# A nanobody against a PilN domain-containing protein

Our target was a PilN domain-containing protein from Enterobacterales.

Target sequence: MWLTALDSDATNGLRLRGLSRSPAAITQFERRLAGMPALPRLRLAEVTQRDDGLYSFHLAAQWGRDG

Starting nanobody, numbered sequentially like the target: QVKLQQSGGGLVQPGGSLRLSCAASESVSNILAMGWYRQAPGNQRELVATIIHGGGTYYADSVKGRFTISRDNAKNTVYLQMNNLEPGDTAVYYCNLVAVTPPAQLYEYWGQGTQVTVSS

The predicted pose of the binder on its target:
Amino acid sequence: MWLTALDSDATNGLRLRGLSRSPAAITQFERRLAGMPALPRLRLAEVTQRDDGLYSFHLAAQWGRDG
Amino acid sequence: QVKLQQSGGGLVQPGGSLRLSCAASESVSNILAMGWYRQAPGNQRELVATIIHGGGTYYADSVKGRFTISRDNAKNTVYLQMNNLEPGDTAVYYCNLVAVTPPAQLYEYWGQGTQVTVSS
């Protein structure tokens, strides 16, 4: 698994994009991020399997969410 | 290894202001967030403020409108401006940095802590 992009969205959110050979690795990464309270709540927004069999994934979060 | 060096704490009267600083000892690529936690005696450590990649900020409800987090021009230094301080803000304040390195390794770094005391 490797990250391909780190950026923010238009609402001051955090986005991580990457590729993985395994969906399980993506889930483990999401769990590790969730254990870091300094980060916004990152959720798996999209997973797409490419023609080469790799999984393209997108984790996205947003600060300032109404309670 | 990256070290976070904190400065700026101290003793201040209620209503006063302090500015905390936290500098990384070297450049850190792919910083996800830098932030401030605090821990008062007998309490759990709580998140105070975070600034994320791209500049987005988060504040705990207890400090909104009084504290401002900011980051120096890509120098891996984060600041916490604390205004209108109250006795309930008394705590040890810790700087935190979360980074990712290729291929996808997460790292978390902590500062040594700095005491802030708000007392008459």

Every structure and binding effect here is a model's prediction, and none is an experimental finding.

## The CDR leucines and CDR2

We begin with two edits to the binder, Leu32 to Gly and Leu106 to Ser, which greatly weakened predicted affinity. Leu32, in CDR1, had rested against target Leu6 and Leu39. Leu106, in CDR3, had covered the target's helical Phe29, Arg32 and Leu33, along with Met36. No reliable binding arrangement emerged, plausibly because two hydrophobic contacts were stripped away at once.

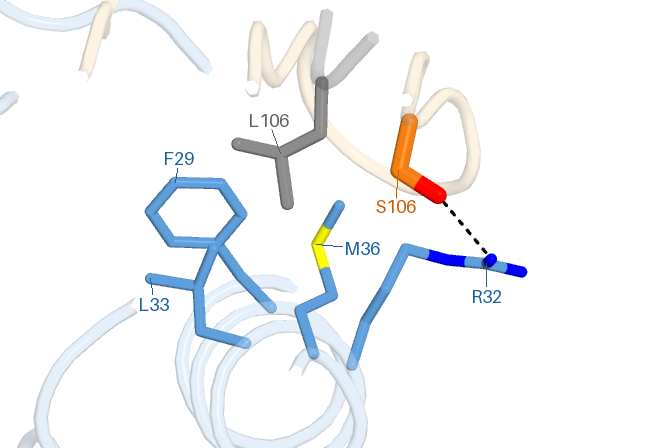
Leu106 to Ser beside target Phe29, Arg32, Leu33 and Met36, with the old side chain gray, the new one orange and target residues blue. These views use one predicted model apiece and draw its polar contacts as dashes; some don't hold up in repeat predictions, and the text doesn't count them.

For Ile52 to Val with Gly54 to Val, both in CDR2, the predicted change in binding was a decrease. Ile52 had reached target Gly13, Leu14, Pro40 and Trp63, while Gly54 only grazed target Ser8. The new complex was too uncertain to interpret, though a shorter side chain at 52 or a stiffer backbone at 54 could have mattered.

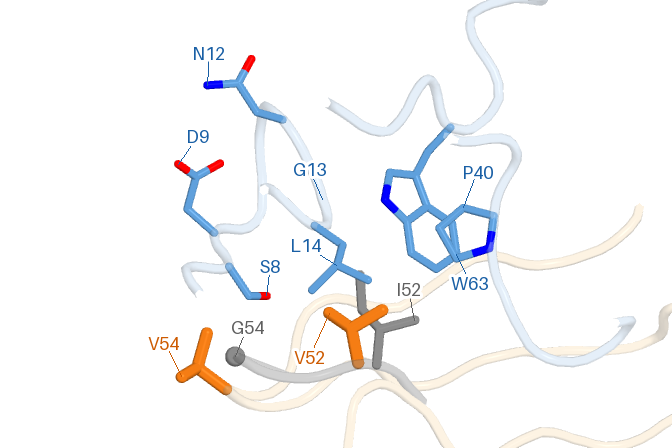
Ile52 to Val and Gly54 to Val near target Ser8, Gly13, Leu14, Pro40 and Trp63.

Once Pro103 to Gly and Leu106 to Ala were in the sequence, predicted affinity was about unchanged. Gly103 gave up proline's packing on target Trp2 and its backbone hydrogen bond to target Leu3, but binder Pro102 took over that bond. Ala106 kept target Met36 and a backbone hydrogen bond to target Arg32, while binder Val100 picked up target Phe29. Neighbors apparently compensated, though the starting design remained the incumbent.

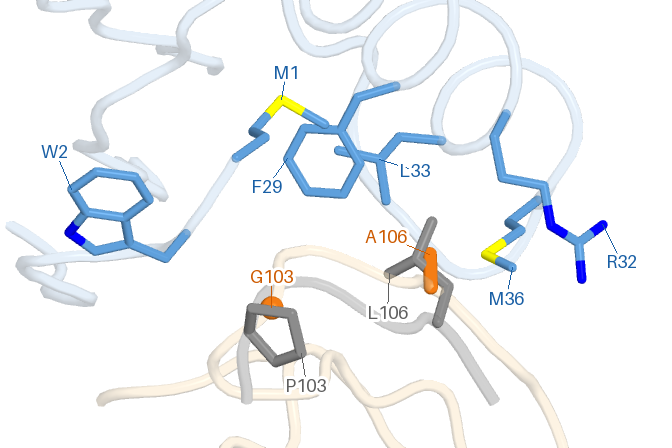
Pro103 to Gly and Leu106 to Ala near target Met1, Trp2, Phe29, Arg32 and Met36.

What Leu32 to Glu and Tyr58 to Phe did to predicted binding was weaken it sharply. The model could not place the binder with confidence. Phenylalanine retained the ring that had lain against target Trp63, whereas glutamate brought charge to a site facing the target's leucines, making it the likelier cause.

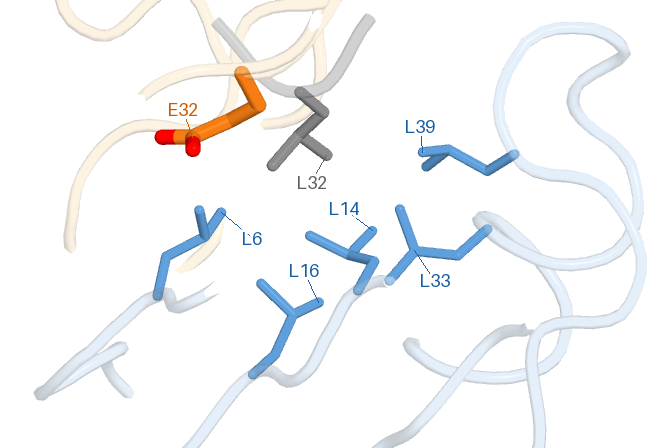
Leu32 to Glu among target Leu6, Leu14, Leu16, Leu33 and Leu39.

## Position 58 and the CDR3 surface

Ile31 to Val with Tyr58 to Arg improved predicted affinity, and this design became the incumbent. Position 31 still just brushed target Leu6, and arginine, with its long stem and flat tip, packed on target Trp63 as tyrosine had. Elsewhere, binder Leu47, Val100 and Ala104 gained target Pro37, Phe29 and Trp2, respectively, while binder Tyr37 and Pro103 lost hydrogen bonds. These trades did not clearly explain the gain.

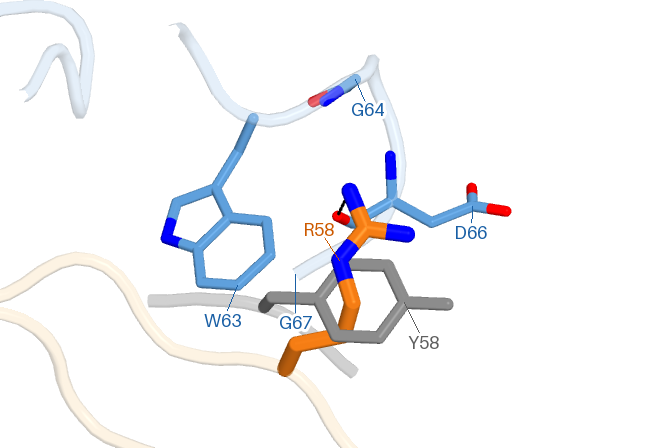
Tyr58 to Arg beside target Trp63, Gly64, Asp66 and Gly67.

With Asn96 to Leu and Ala104 to Trp, the computed change in binding was essentially none. Position 96 stayed marginal to target Ala38. The tryptophan added target Leu3 to alanine's contacts with target Met1 and Trp2, but binder Ala33 lost target Ala38. There seemed to be room at 104, without an evident reward for filling it, and we kept the incumbent.

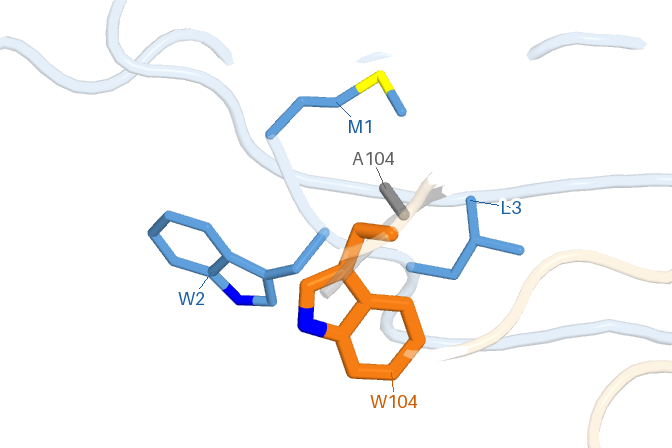
Ala104 to Trp beside target Met1, Trp2 and Leu3.

Once Tyr59 to Ser and Leu106 to Phe were in place, predicted affinity was lower. Neither residue at 59 made lasting contact with the target. Phe106 preserved leucine's interactions with target Arg32, Leu33 and Met36 and added target Phe29, so the contacts did not account for the decline. The ring may have fitted less comfortably, or Tyr59 may have supported the nanobody's own fold.

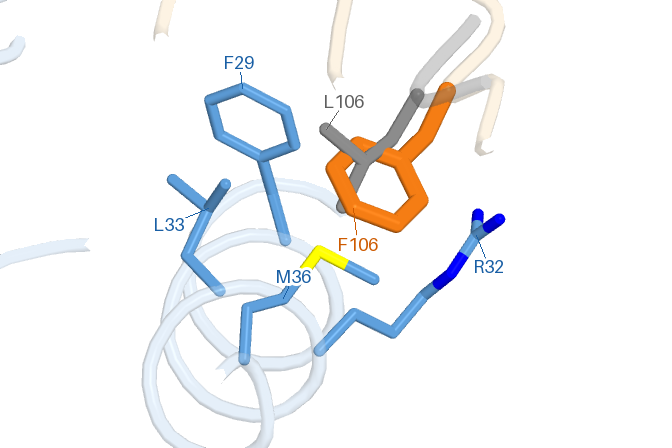
Leu106 to Phe against target Phe29, Arg32, Leu33 and Met36.

What Val31 to Thr and Arg58 to Lys did to predicted binding was leave it much as it was. Threonine remained peripheral to target Leu6, and lysine lay against target Trp63, suggesting that either long, positive side chain could serve there. Binder Ala33, Val98 and Ala104 shed some packing at little apparent cost. The incumbent stayed.

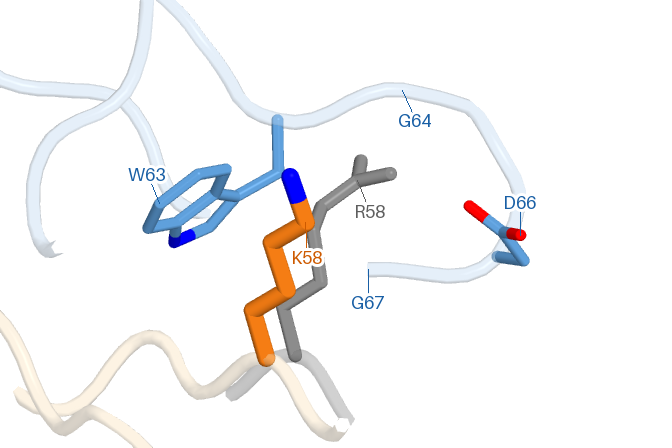
Arg58 to Lys beside target Trp63, Gly64, Asp66 and Gly67.

Ala104 to Met with Glu108 to Ile also left predicted affinity about level, and neither edit was carried forward. The flexible methionine reached beyond target Met1 and Trp2 to Leu3, Phe29 and Phe57, while Ile108 met target Met36 as glutamate had. Again, broader hydrophobic contact at 104 brought no net benefit.

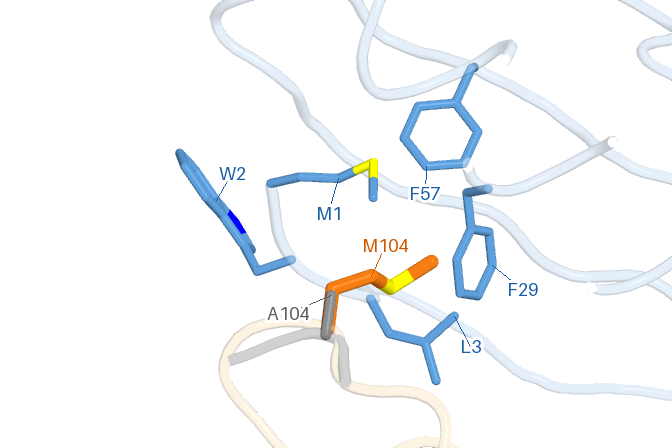
Ala104 to Met among target Met1, Trp2, Leu3, Phe29 and Phe57.

## Around the target's helix and the Leu39 loop

For Ile52 to Tyr with Leu106 to Gln, the predicted change was a decrease in binding. Tyr52 kept target Pro40 and Trp63, added target Leu39 and hydrogen-bonded to the backbone of target Ala38. But the binder shifted, its Arg58 left target Trp63, and Gln106 only skimmed target Arg32. Either a polar amide against the largely hydrophobic helix face or the bulk at 52 could have moved it.

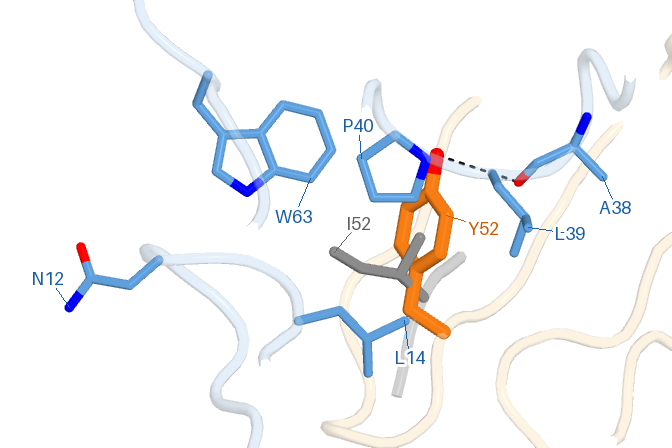
Ile52 to Tyr near target Leu14, Ala38, Leu39, Pro40 and Trp63.

Once Gly55 to Ala and Leu106 to Trp were in the sequence, predicted affinity was far lower, with no dependable model of the complex. Tryptophan may have been too large for leucine's place against target Arg32, Leu33 and Met36. Gly55 had made no persistent target contact, but its flexibility could have mattered to the shape of CDR2.

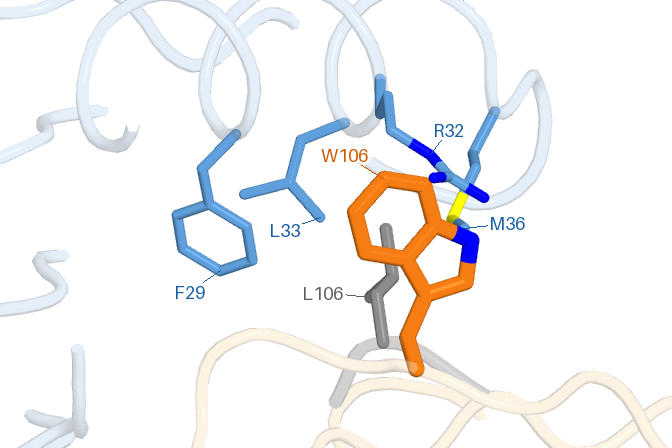
Leu106 to Trp beside target Phe29, Arg32, Leu33 and Met36.

What Asn30 to Ser and Leu32 to Tyr did to predicted binding was weaken it severely, again leaving the binder's position uncertain. Asn30 had hardly reached target Leu6, whereas Leu32 had nestled among target Leu6, Leu16 and Leu39. Glycine, glutamate and tyrosine at 32 had now each accompanied a large loss. That suggested a need for leucine's size and hydrophobicity, although none was tested alone.

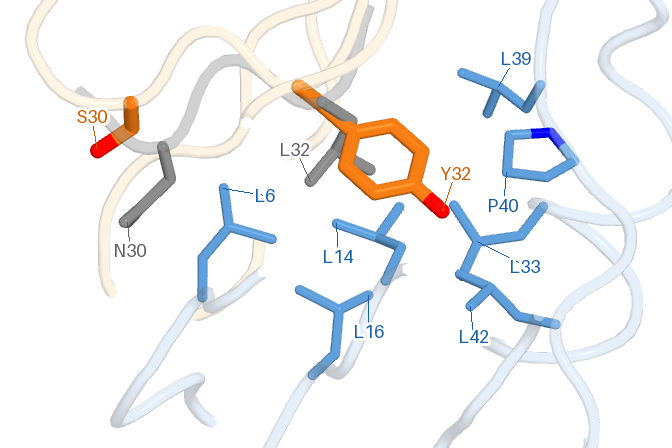
Asn30 to Ser and Leu32 to Tyr near target Leu6, Leu14, Leu16 and Leu39.

## The target's N-terminal strand and nearby loops

Gly56 to Ser with Pro103 to Val improved predicted affinity, giving us a new incumbent. Where glycine had only approached target Asn12, serine hydrogen-bonded to it. Val103 stayed at the margin of target Met1 and Trp2. Backbone hydrogen bonds also appeared from binder Gly54 to target Ser8 and from binder Pro102 to target Leu3. Both loops may have settled better, but we could not divide the credit between the edits.

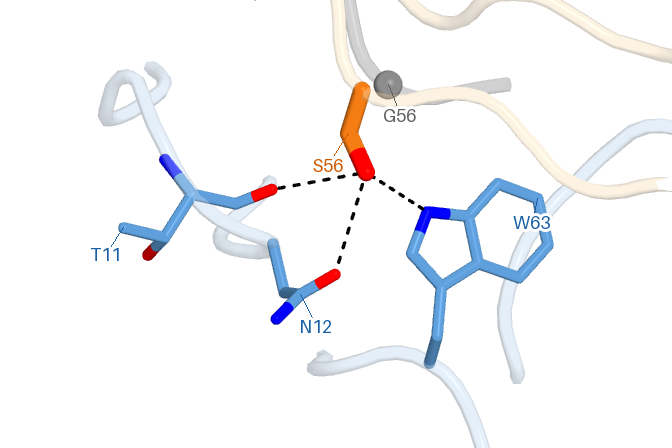
Gly56 to Ser near target Thr11, Asn12 and Trp63.

For Asn96 to Val with Pro102 to Met, the predicted change in binding was an increase, and this pair joined the incumbent. Val96 packed on target Pro37, which binder Val98 and Glu108 now touched too, although binder Leu47 withdrew. Met102 preserved the backbone bond to target Leu3 and added side-chain packing on target Leu3 and Thr4. Closer nonpolar contact at either site could have helped.

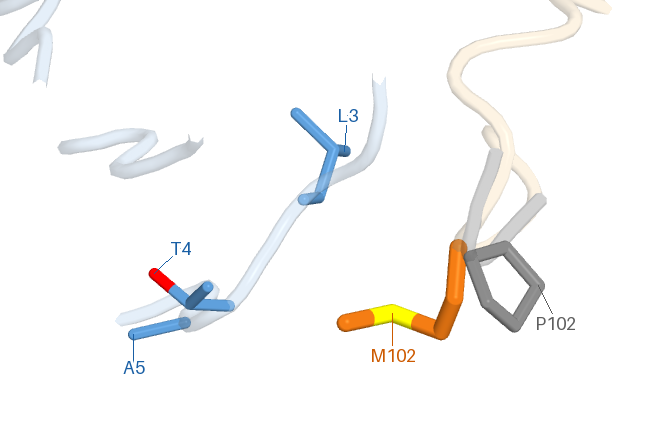
Pro102 to Met along target Leu3, Thr4 and Ala5.

Once Ala33 to Lys and Thr101 to Leu were in place, predicted affinity was much lower, and no convincing complex formed in the model. Binder Ala33 had sat directly against target Ala38, where a long, charged side chain would probably be crowded. Thr101 had made only slight contact with target Leu3, though its edit could also have contributed.

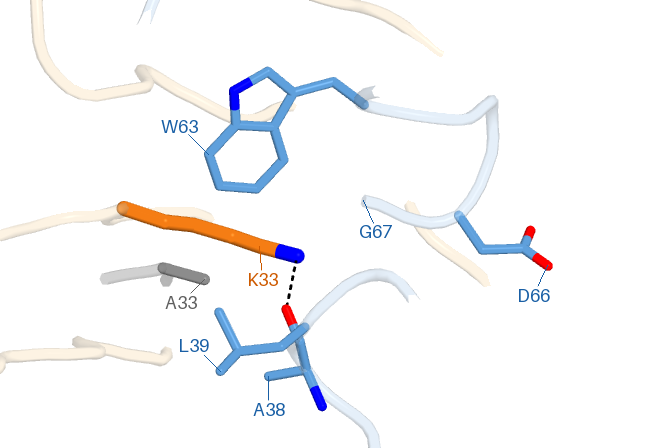
Ala33 to Lys near target Ala38, Leu39 and Trp63.

What Val31 to Phe and Gly54 to Tyr did to predicted binding was weaken it greatly. Phe31 lost even valine's slight touch on target Leu6. Tyr54 kept the backbone bond to target Ser8 and packed against it, but binder Ala33, Tyr37 and Thr50 lost packing on target Ala38, Pro37 and Trp63, respectively. Bulk at the rim may have disturbed the center.

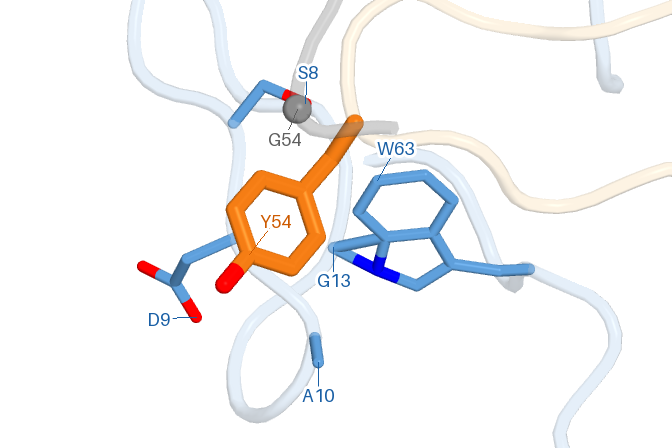
Gly54 to Tyr near target Ser8, Asp9, Ala10 and Gly13.

Val96 to Thr with Ala104 to Tyr greatly weakened predicted affinity. Alanine had touched target Leu3 and Phe29; tyrosine added target Met1, Trp2 and Phe57, plus hydrogen bonds. Yet the more polar Thr96 lost target Pro37, as did binder Val98, and binder Gly54 lost its bond to target Ser8. Since large residues at 104 had been tolerated earlier, size alone was an unlikely explanation, and the loosening around target Pro37 may have mattered more.

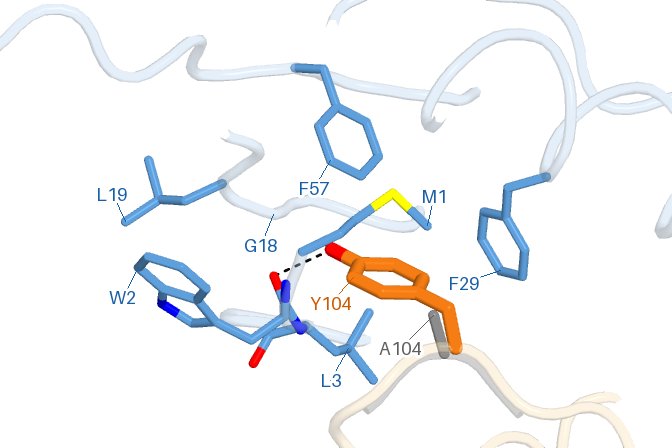
Ala104 to Tyr among target Met1, Trp2, Leu3, Phe29 and Phe57.

For Met102 to Arg with Glu108 to Phe, the predicted change was a large decrease in binding, and the binder's placement became unreliable. Arginine brought charge where methionine had lain along target Leu3 and Thr4. Phenylalanine put a rigid ring where glutamate had met target Met36 and Pro37. Either might have fitted poorly.

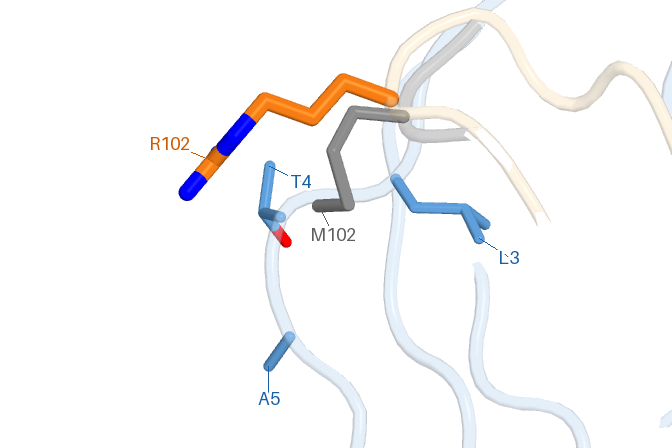
Met102 to Arg along target Leu3, Thr4 and Ala5.

Once His53 to Arg and Val98 to Leu were in the sequence, predicted affinity was lower. Arg53 extended histidine's contact with target Leu6 to Ser8 and Leu14. Leu98 kept target Met36 and Leu39 but lost Pro37, as did binder Tyr37 and Val96, and Tyr37's hydrogen bond to target Ala38 disappeared. Although binder Leu47 regained target Pro37, the larger residue at 98 may have unsettled this patch.

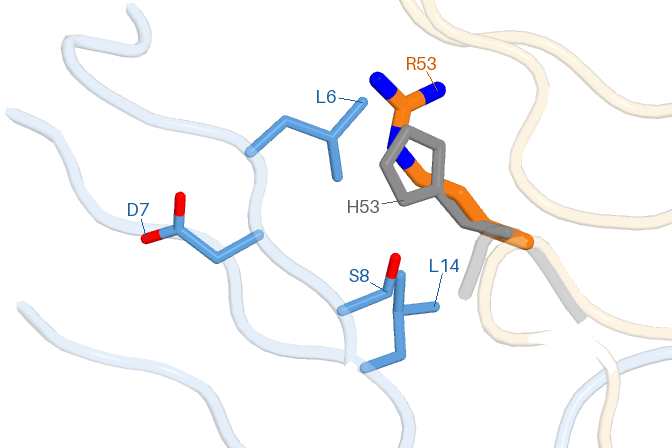
His53 to Arg beside target Leu6, Asp7, Ser8 and Leu14.

## The interface as a whole

The best design carried Ile31 to Val, Tyr58 to Arg, Gly56 to Ser, Pro103 to Val, Asn96 to Val and Pro102 to Met. Its predicted binding was far better than the starting nanobody's, and its interface was modelled with confidence.

Final sequence: QVKLQQSGGGLVQPGGSLRLSCAASESVSNVLAMGWYRQAPGNQRELVATIIHGGSTRYADSVKGRFTISRDNAKNTVYLQMNNLEPGDTAVYYCVLVAVTMVAQLYEYWGQGTQVTVSS

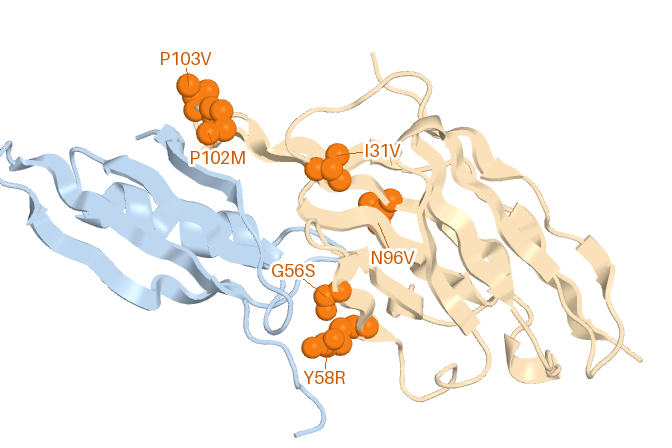
The whole final complex, with the target pale blue, the binder pale orange and side chains that differ from the start as orange spheres.

So what did this target want? The predictions favored well-fitted hydrophobic side chains: binder Leu32 against target Leu6, Leu14 and Leu39, binder Leu106 on the target's helix, and binder Ile52 against target Gly13 and Trp63. Around the target's Met36 to Leu39 loop, they favored a small Ala33 and compact valines at 96 and 98 on the binder, supported by its framework Tyr37 and Trp110.

Along the target's N-terminal strand, they favored methionine at binder position 102, combining packing with a backbone hydrogen bond, while alanine sufficed at 104. Arginine or lysine at 58 suited target Trp63. Binder Tyr37, Thr50 and Gly54 supplied further hydrogen bonds. Ser56 came with an improvement, though its bond to target Asn12 was not evident in the final model.

Because edits came in pairs, these preferences remained inferences. The predictions argued against replacing binder Leu32 or Gly54, putting charge at 33 or 102, and using polar or aromatic residues at 106. Above all, they favored preserving the fit around target Pro37 and Ala38 over adding contacts at the edges.